Shaping a nanobody against the putative cysteine protease YraA

The site on YraA poses a mixed chemical problem. Tryptophan rings and small aliphatic side chains offer nonpolar surface to bury, but they lie beside charged residues and a loop rich in polar groups. A binder has to cover the nonpolar parts while replacing the hydrogen bonds that their polar neighbours would otherwise make with water.

The target sequence is: MKILMVLTSHDQLGNTGKLTGFWLEEFAAPYYVFKDAGAEITLASPKGGQPPIDPKSDEPANQTEAMARFKGDPAAQKELANTVMLSDVKADGFDTVFYPGGHGPMWDLVNDRNSIALIESFYNAGKPVAAVCHAPGVLRKVTYQGQPLVKGKRVTGFANSEEEAVHLTEVVPFLVEDELKRLGGHYEKAGDWADFTIVDGRLITGQNPASSTSAAKELLKLLNA

The starting binder, a 120-residue nanobody, is: QVKLQQSGGGLVQPGGSLRLSCAASESLDIHTAMGWYRQAPGNQRELVATINFFGRAKYADSVKGRFTISRDNAKNTVYLQMNNLEPGDTAVYYCNLMISLEGGGTEDYWGQGTQVTVSS

Backbone model:
């Protein structure tokens, strides 16, 4: 199995003066789910090199077993430090794509022409696409057969209530829940911070960081079917 | 300063259950984790379970499958449900609040401690 993971290159949390990036657990948990299944993993980002980690995701309060494993894994750290430029990646080389979230994607990946085209290439080729947390927002400009890819699909993503709980409703360029609904998606959620993943055919979405492992496992089930 | 008020505990027979509670005096946020530690006489204080703002829990191997940590954000309270208690679970249980600081580092706050005794 060849799995592509796409990470944000964006580190500015709007105009707040604070840093952001990808949420470390949303990379680490899926990465080791895939690695332990024997998958060949490629990491890409719009700028290549080291994608910015959201500093909040790496605070002592937010440490996880997968993150601890990553911190003890120099080979994985080297891969993350040397991500491939997104413009150099084609869907033909991979069986699927997984988008970790965090707030960073909201400012770069959601508008990145290479990311949009890449997702369309995966989906048109019949290959699964997965995204968790804020990353379902990367689907907002993706089309399939002349319509928004999410139209008529069961989807989830970072809930409006979750964005309010972290006090960033007025900071993000758009609310993931609202945008998926506006595009005709059948948005569903569980409670705040619940492990919740939706599989609708070849589209897998997870609500928040707690969904990282579940989304990765559901993706493997599709690949092994 | 944040204050942690513990409740629960007591004497129970092996195989019994207890529920511990710990209420924080202030609202918690994304920078915080809460947890339970325990200390038996002659031993170091050891981790039992932690839970972060997002509900992600970690457990010591010795309590996995028997203990469940949870939090109620509306009440700023963390709970430890302890099932199938064994004599080895006898200890003083301490609630902990850890706050991540800008620039690295942490601040830790501790509850007053609650005795749990498992004896026939």
């Amino acid at each position: 199995m060849k799995i592509l993971m796409v990470l944000t290159s964006h580190d500015q949390l709007g105009n707040t003066g604070k840093l952001t990036g990808f949420w470390l657990e949303e990379f680490a948990a899926p990465y080791y789910v895939f690695k332990d299944a024997g998958a060949e993993i490629t990491l890409a980002s719009p700028k290549g090199g080291q994608p910015p980690i959201d500093p909040k995701s790496d605070e002592p309060a937010n440490q996880t077993e997968a993150m601890a494993r990553f911190k003890g894994d120099p080979a994985a750290q080297k891969e993350l430090a040397n991500t491939v430029m997104l413009s150099d990646v084609k869907a033909d080389g991979f069986d699927t794509v997984f988008y970790p979230g965090g707030h960073g994607p909201m400012w770069d990946l959601v508008n990145d022409r290479n990311s949009i085209a890449l997702i369309e290439s995966f989906y048109n080729a019949g290959k699964p696409v997965a995204a968790v947390c804020h990353a379902p927002g990367v689907l907002r400009k993706v089309t399939y057969q002349g319509q928004p890819l999410v139209k008529g699909k069961r989807v989830t993503g970072f809930a409006n209530s979750e964005e309010e709980a972290v006090h960033l409703t007025e900071v993000v360029p758009f609310l993931v829940e609202d945008e998926l609904k506006r595009l005709g998606g059948h948005y569903e959620k569980a409670g705040d911070w619940a492990d919740f993943t939706i599989v609708d055919g070849r589209l897998i979405t997870g609500q928040n960081p707690a969904s990282s492992t579940s989304a990765a496992k559901e993706l493997l089930k599709l690949l092994n079917a | 300063q944040v204050k942690l008020q513990q409740s629960g505990g007591g004497l129970v027979q092996p195989g019994g259950s207890l529920r511990l509670s710990c209420a924080a005096s202030e609202s918690l946020d994304i920078h915080t984790a809460m947890g339970w530690y325990r200390q038996a006489p002659g031993n170091q204080r050891e981790l039992v379970a932690t839970i972060n703002f997002f509900g992600r829990a970690k457990y010591a191997d010795s309590v996995k499958g028997r203990f469940t940590i949870s939090r109620d954000n509306a009440k700023n309270t963390v709970y430890l449900q302890m099932n199938n208690l064994e004599p080895g679970d006898t200890a003083v249980y301490y609630c902990n609040l850890m706050i991540s600081l800008e620039g690295g580092g942490t601040e830790d706050y501790w509850g007053q401690g609650t005795q749990v005794t498992v004896s026939s």

All structures and binding effects here are computed predictions, with no experimental measurement behind them. Numbering is sequential along each chain and follows no antibody scheme. Each variant is made from, and compared with, the best design so far, called the parent.

1. The first substitution is T32→S in the binder's CDR1, where threonine only grazes target A61. Predicted affinity turns out lower, and the parent stays. The variant has no reliable pose, and so faint a contact does not explain the loss. Threonine's branched side chain may help set the shape of the loop.

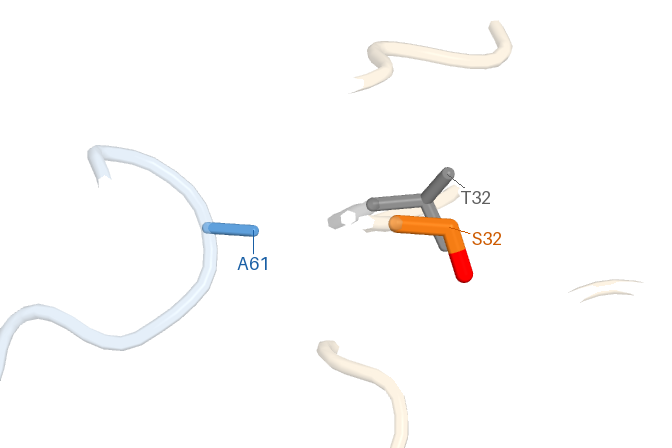
T32→S beside target A61, with the old side chain in gray, the new one in orange and the target in blue. Throughout, dashed lines are the polar contacts of just the one model drawn; the text goes by what most predictions agree on, which may be fewer bonds.

2. F54→L, in CDR2, replaces a phenylalanine that rests against target W23 and W193. This variant is predicted to bind far more loosely and is set aside. It cannot be placed on the target with confidence. Since leucine is also nonpolar, hydrophobicity alone seems insufficient here, and its forked end may fit poorly against the tryptophans.

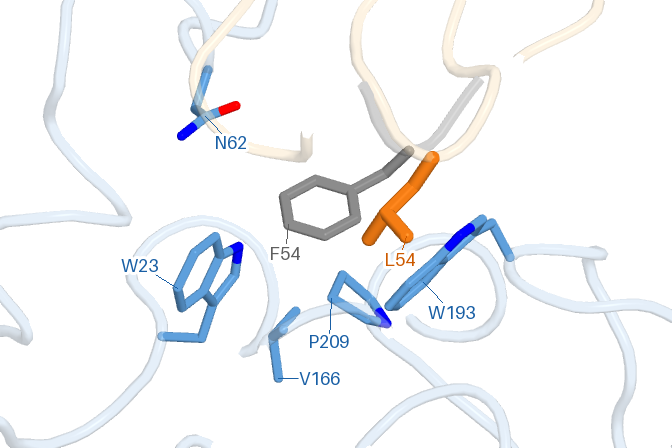
F54→L laid onto the parent's pose, with target W23, N62, V166, W193 and P209.

3. F54→Y adds a hydroxyl to the same ring that meets target W23 and W193. With tyrosine, the binder appears in the model to bind far less tightly, so F54 remains. No dependable pose emerges. One possibility is that the hydroxyl finds neither room nor a hydrogen-bond partner.

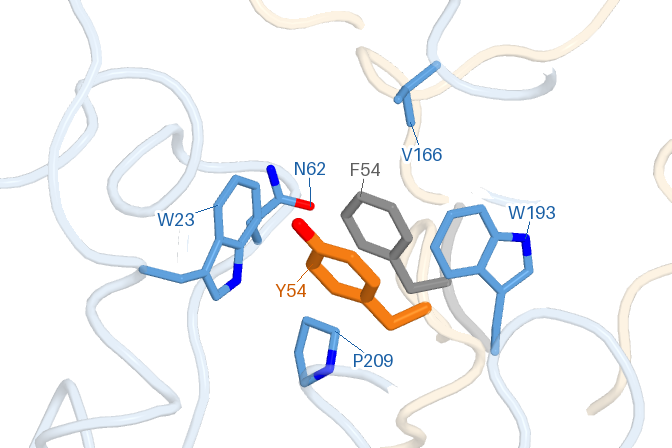
F54→Y laid onto the parent's pose, with target W23, N62, V166, W193 and P209.

4. G105→E puts a charged side chain in CDR3, where glycine just brushes target P60. The modelled interface is plausibly more stable, and this variant becomes the parent. E105 also does no more than brush P60, so direct contacts do not explain the gain. Replacing glycine may restrain the loop.

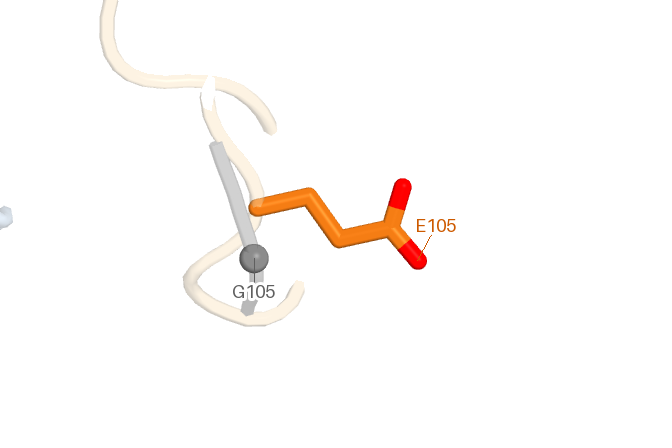
G105→E, with no target residue close enough to be drawn.

5. G104→S alters the neighbouring CDR3 glycine, also in marginal contact with target P60. If it is applied, binding is expected to stay about flat, so the parent is retained. Serine remains at the fringe of P60. Elsewhere, binder N52 gains a hydrogen bond to the backbone of target A61, without evident net benefit.

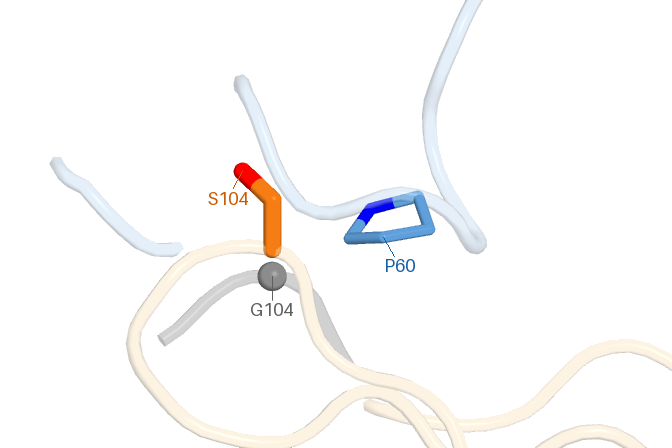
G104→S beside target P60.

6. H31→R changes a CDR1 histidine that lies against target K56 and E59 and hydrogen-bonds to E59. Computed affinity turns out much lower, and histidine stays. Arginine could in principle pair with the glutamate, but no convincing pose is found. Its length and its positive charge near K56 may both count against it.

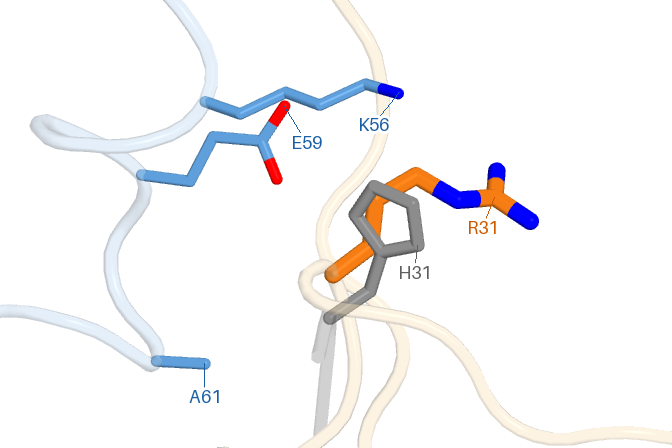
H31→R with target K56, E59 and A61.

7. T32→M in CDR1 comes together with S100→V in CDR3. T32 scarcely reaches target A61, whereas S100 sits against target E59 and P60 and hydrogen-bonds to the A61 backbone. For this pair, the prediction is much looser binding, and neither is kept. The pose is uncertain. Valine lacks serine's hydrogen-bonding hydroxyl, but its effect cannot be separated from that of the bulkier residue at position 32.

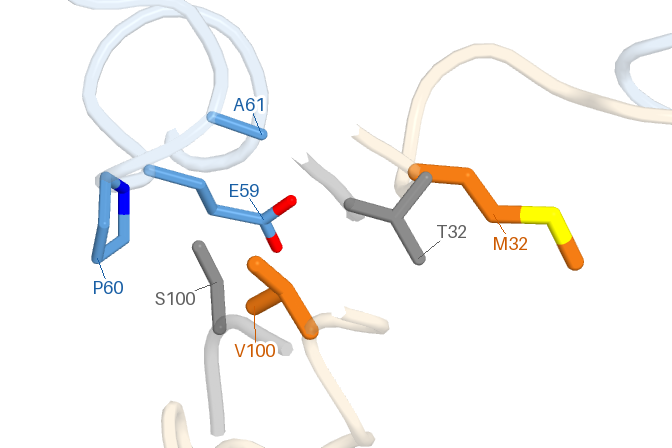
S100→V and T32→M with target E59, P60 and A61.

8. S100→N alone replaces the serine that fits against target E59, P60 and the A61 backbone. With asparagine, the modelled binder appears to hold the target far less tightly, and S100 is retained. There is no trustworthy pose to inspect. Because asparagine can also form hydrogen bonds, the result suggests that small size and exact geometry matter here.

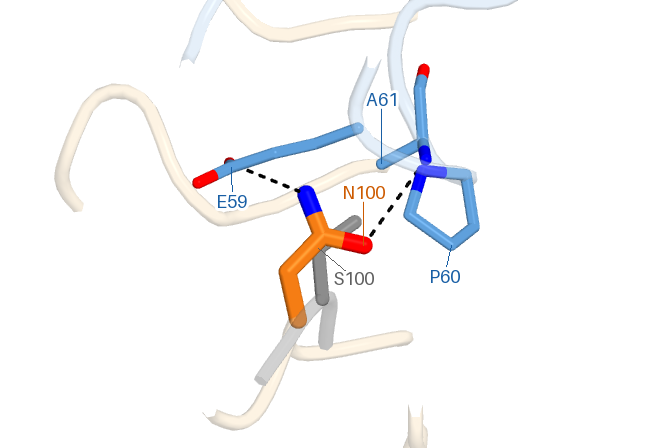
S100→N with target E59, P60 and A61.

9. F54→V shortens the CDR2 side chain that, in the current parent, contacts target W23, N62 and W193. The predicted interface is plausibly less stable, and the variant is dropped. Valine keeps W193 and meets target P209 but loses W23 and N62, while binder I30 picks up contact with W23. Valine is probably too short to span this patch.

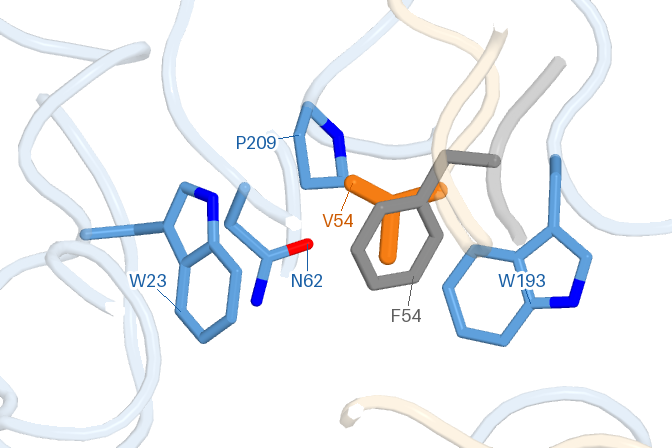
F54→V with target W23, N62, W193 and P209.

10. H31→Y in CDR1 is combined with N52→T in CDR2. H31 contacts target K56 and hydrogen-bonds to E59, while N52 only skims target A61 and N62 in this parent. If both are applied, predicted binding drops steeply, so the parent stands. No clear pose results. Tyrosine may be too large to reproduce histidine's bond, though either substitution could be responsible.

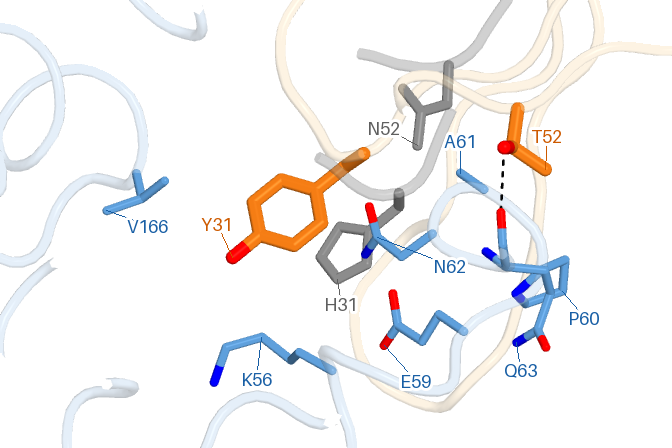
H31→Y and N52→T with target residues including K56, E59, A61 and N62.

11. F53→N in CDR2 is paired with G104→S in CDR3. F53 leans on target W193, and G104 lies at the edge of target P60. Predicted affinity turns out far lower, and both are discarded. The model gives no secure placement. Since G104→S alone is roughly neutral in this same parent, the likelier cause is the exchange of an aromatic ring for a small polar amide beside W193.

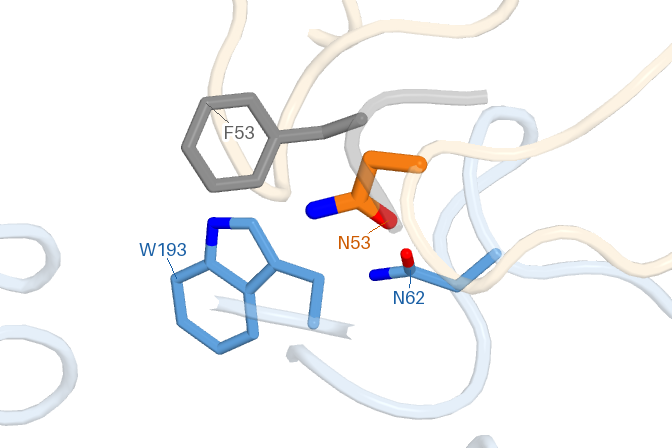
F53→N with target N62 and W193.

12. F54→M puts a flexible thioether in place of the ring that contacts target W23, N62 and W193. This variant is predicted to bind more tightly and becomes the parent, carrying E105 with it. Methionine keeps W23 and N62, gives up W193, and reaches target E25, P209 and A210. A long, unbranched chain can probably follow this surface in a way that branched leucine and valine, or a rigid ring, cannot.

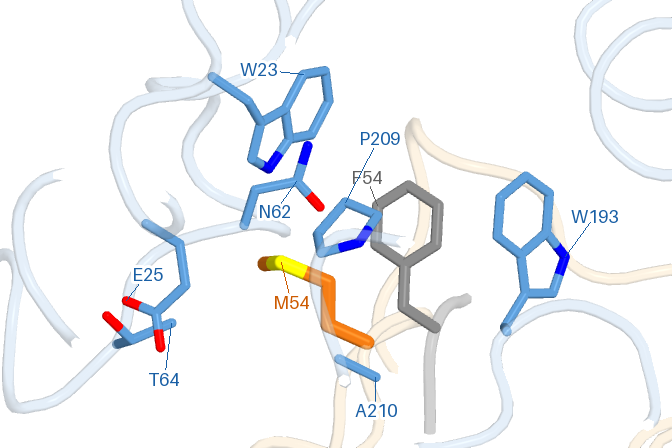
F54→M with target W23, E25, N62, T64, W193, P209 and A210.

13. G55→L in CDR2 accompanies M98→L in CDR3. G55 has no consistent target contact, while M98 rests on target P60 and A61. With both leucines, the binder appears in the model to bind far more tightly, and the pair is carried forward. L55 now lies against target W193, and L98 keeps the contacts of the methionine. Binder N52 and K58 gain hydrogen bonds to the backbones of target A61 and Q63, respectively, while binder M54 loses target P209. Extra burial of W193 is an attractive explanation, but neither substitution is tested alone.

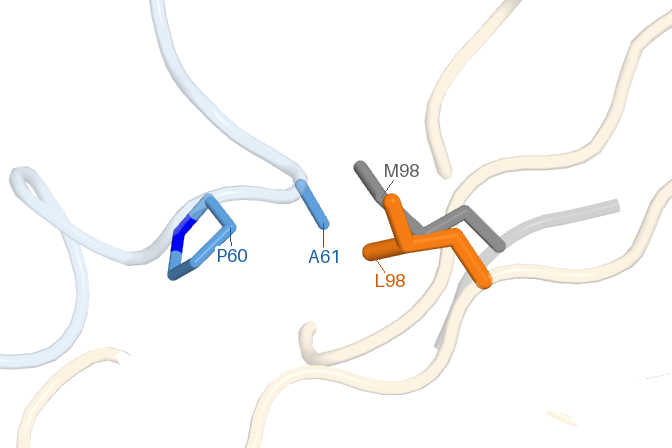
M98→L with target P60 and A61.

14. I30→S changes a CDR1 isoleucine whose side chain meets target W23 and V166 and whose backbone hydrogen-bonds to target N62. The computed interface is plausibly less stable, so I30 stays. Serine forms a hydrogen bond to target K56 but loses the earlier contacts. That polar bond probably cannot repay the lost nonpolar packing and backbone anchoring.

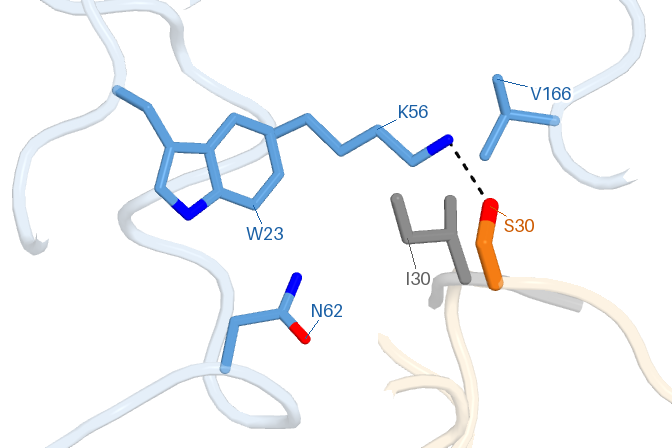
I30→S with target W23, K56, N62 and V166.

15. G104→S is now made in the current parent, where this CDR3 glycine still only grazes target P60. Binding is expected to stay roughly level, and the parent is unchanged. Serine grazes P60 too, and binder S100 gains contact with that proline. Position 104 seems peripheral enough to accept either small residue.

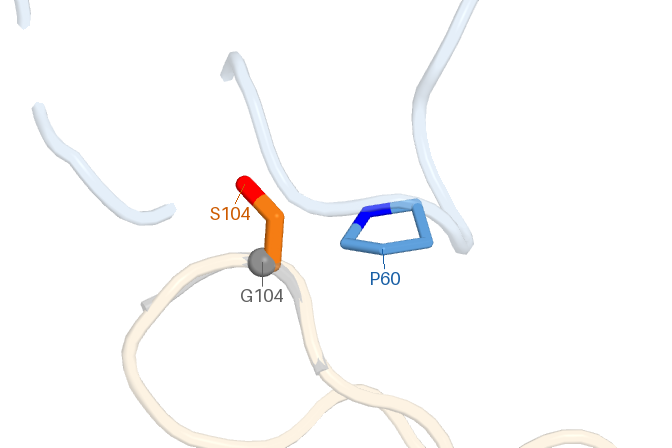
G104→S beside target P60.

16. H31→E places a carboxylate where the CDR1 histidine contacts target K56 and hydrogen-bonds to E59. Predicted affinity turns out much lower, and H31 is kept. Glutamate makes only glancing contact with target K56, E59 and A61, and the hydrogen bond is gone. Repulsion from E59 may outweigh attraction to K56. Since arginine also fares poorly, the position seems to suit a compact, largely neutral hydrogen-bonding ring.

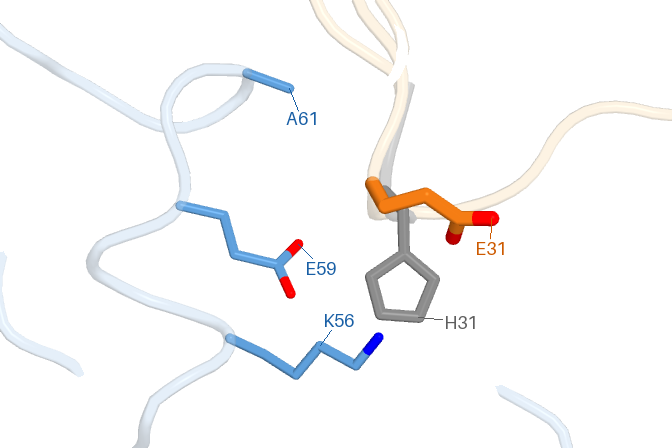
H31→E with target K56, E59 and A61.

The best design overall is variant 13, which carries F54→M, G55→L, M98→L and G105→E. It is predicted to bind far better than the starting nanobody, and its interface is modelled with confidence.

Its sequence is: QVKLQQSGGGLVQPGGSLRLSCAASESLDIHTAMGWYRQAPGNQRELVATINFMLRAKYADSVKGRFTISRDNAKNTVYLQMNNLEPGDTAVYYCNLLISLEGGETEDYWGQGTQVTVSS

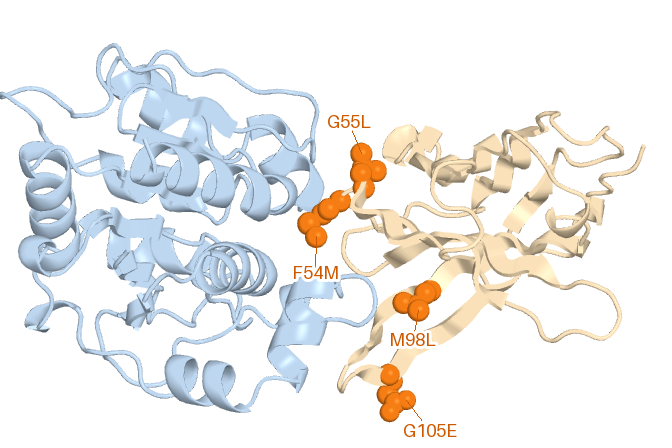
The final complex, with the target in pale blue, the binder in pale orange and the side chains that differ from the start as orange spheres.

On the nonpolar side of this site, the predictions favor covering target W23 and W193 with well-fitted hydrophobic side chains. In the final model, binder I30 meets target W23 and V166, F53 meets A165 and W193, M54 lies against both tryptophans, and L55 adds to the cover of W193. Shape appears to matter at position 54, where methionine is preferred to phenylalanine, and both to leucine, valine or tyrosine.

Along the target loop from E59 to T64, the predictions favor precisely placed polar groups. Binder H31 bonds to target E59, S100 and N52 to the A61 backbone, and K58 to the Q63 backbone. Binder A33, L98 and T106 pack around target P60 and A61, while binder R56 forms a salt bridge with target E25, though no variant isolates these contributions. At the rim, glutamate is favored over glycine at binder position 105, for reasons the contacts leave open.

The predictions argue against small polar replacements at binder position 30 and probably 53, a long side chain of either charge at 31, trimming T32 to serine, and enlarging the serine at 100.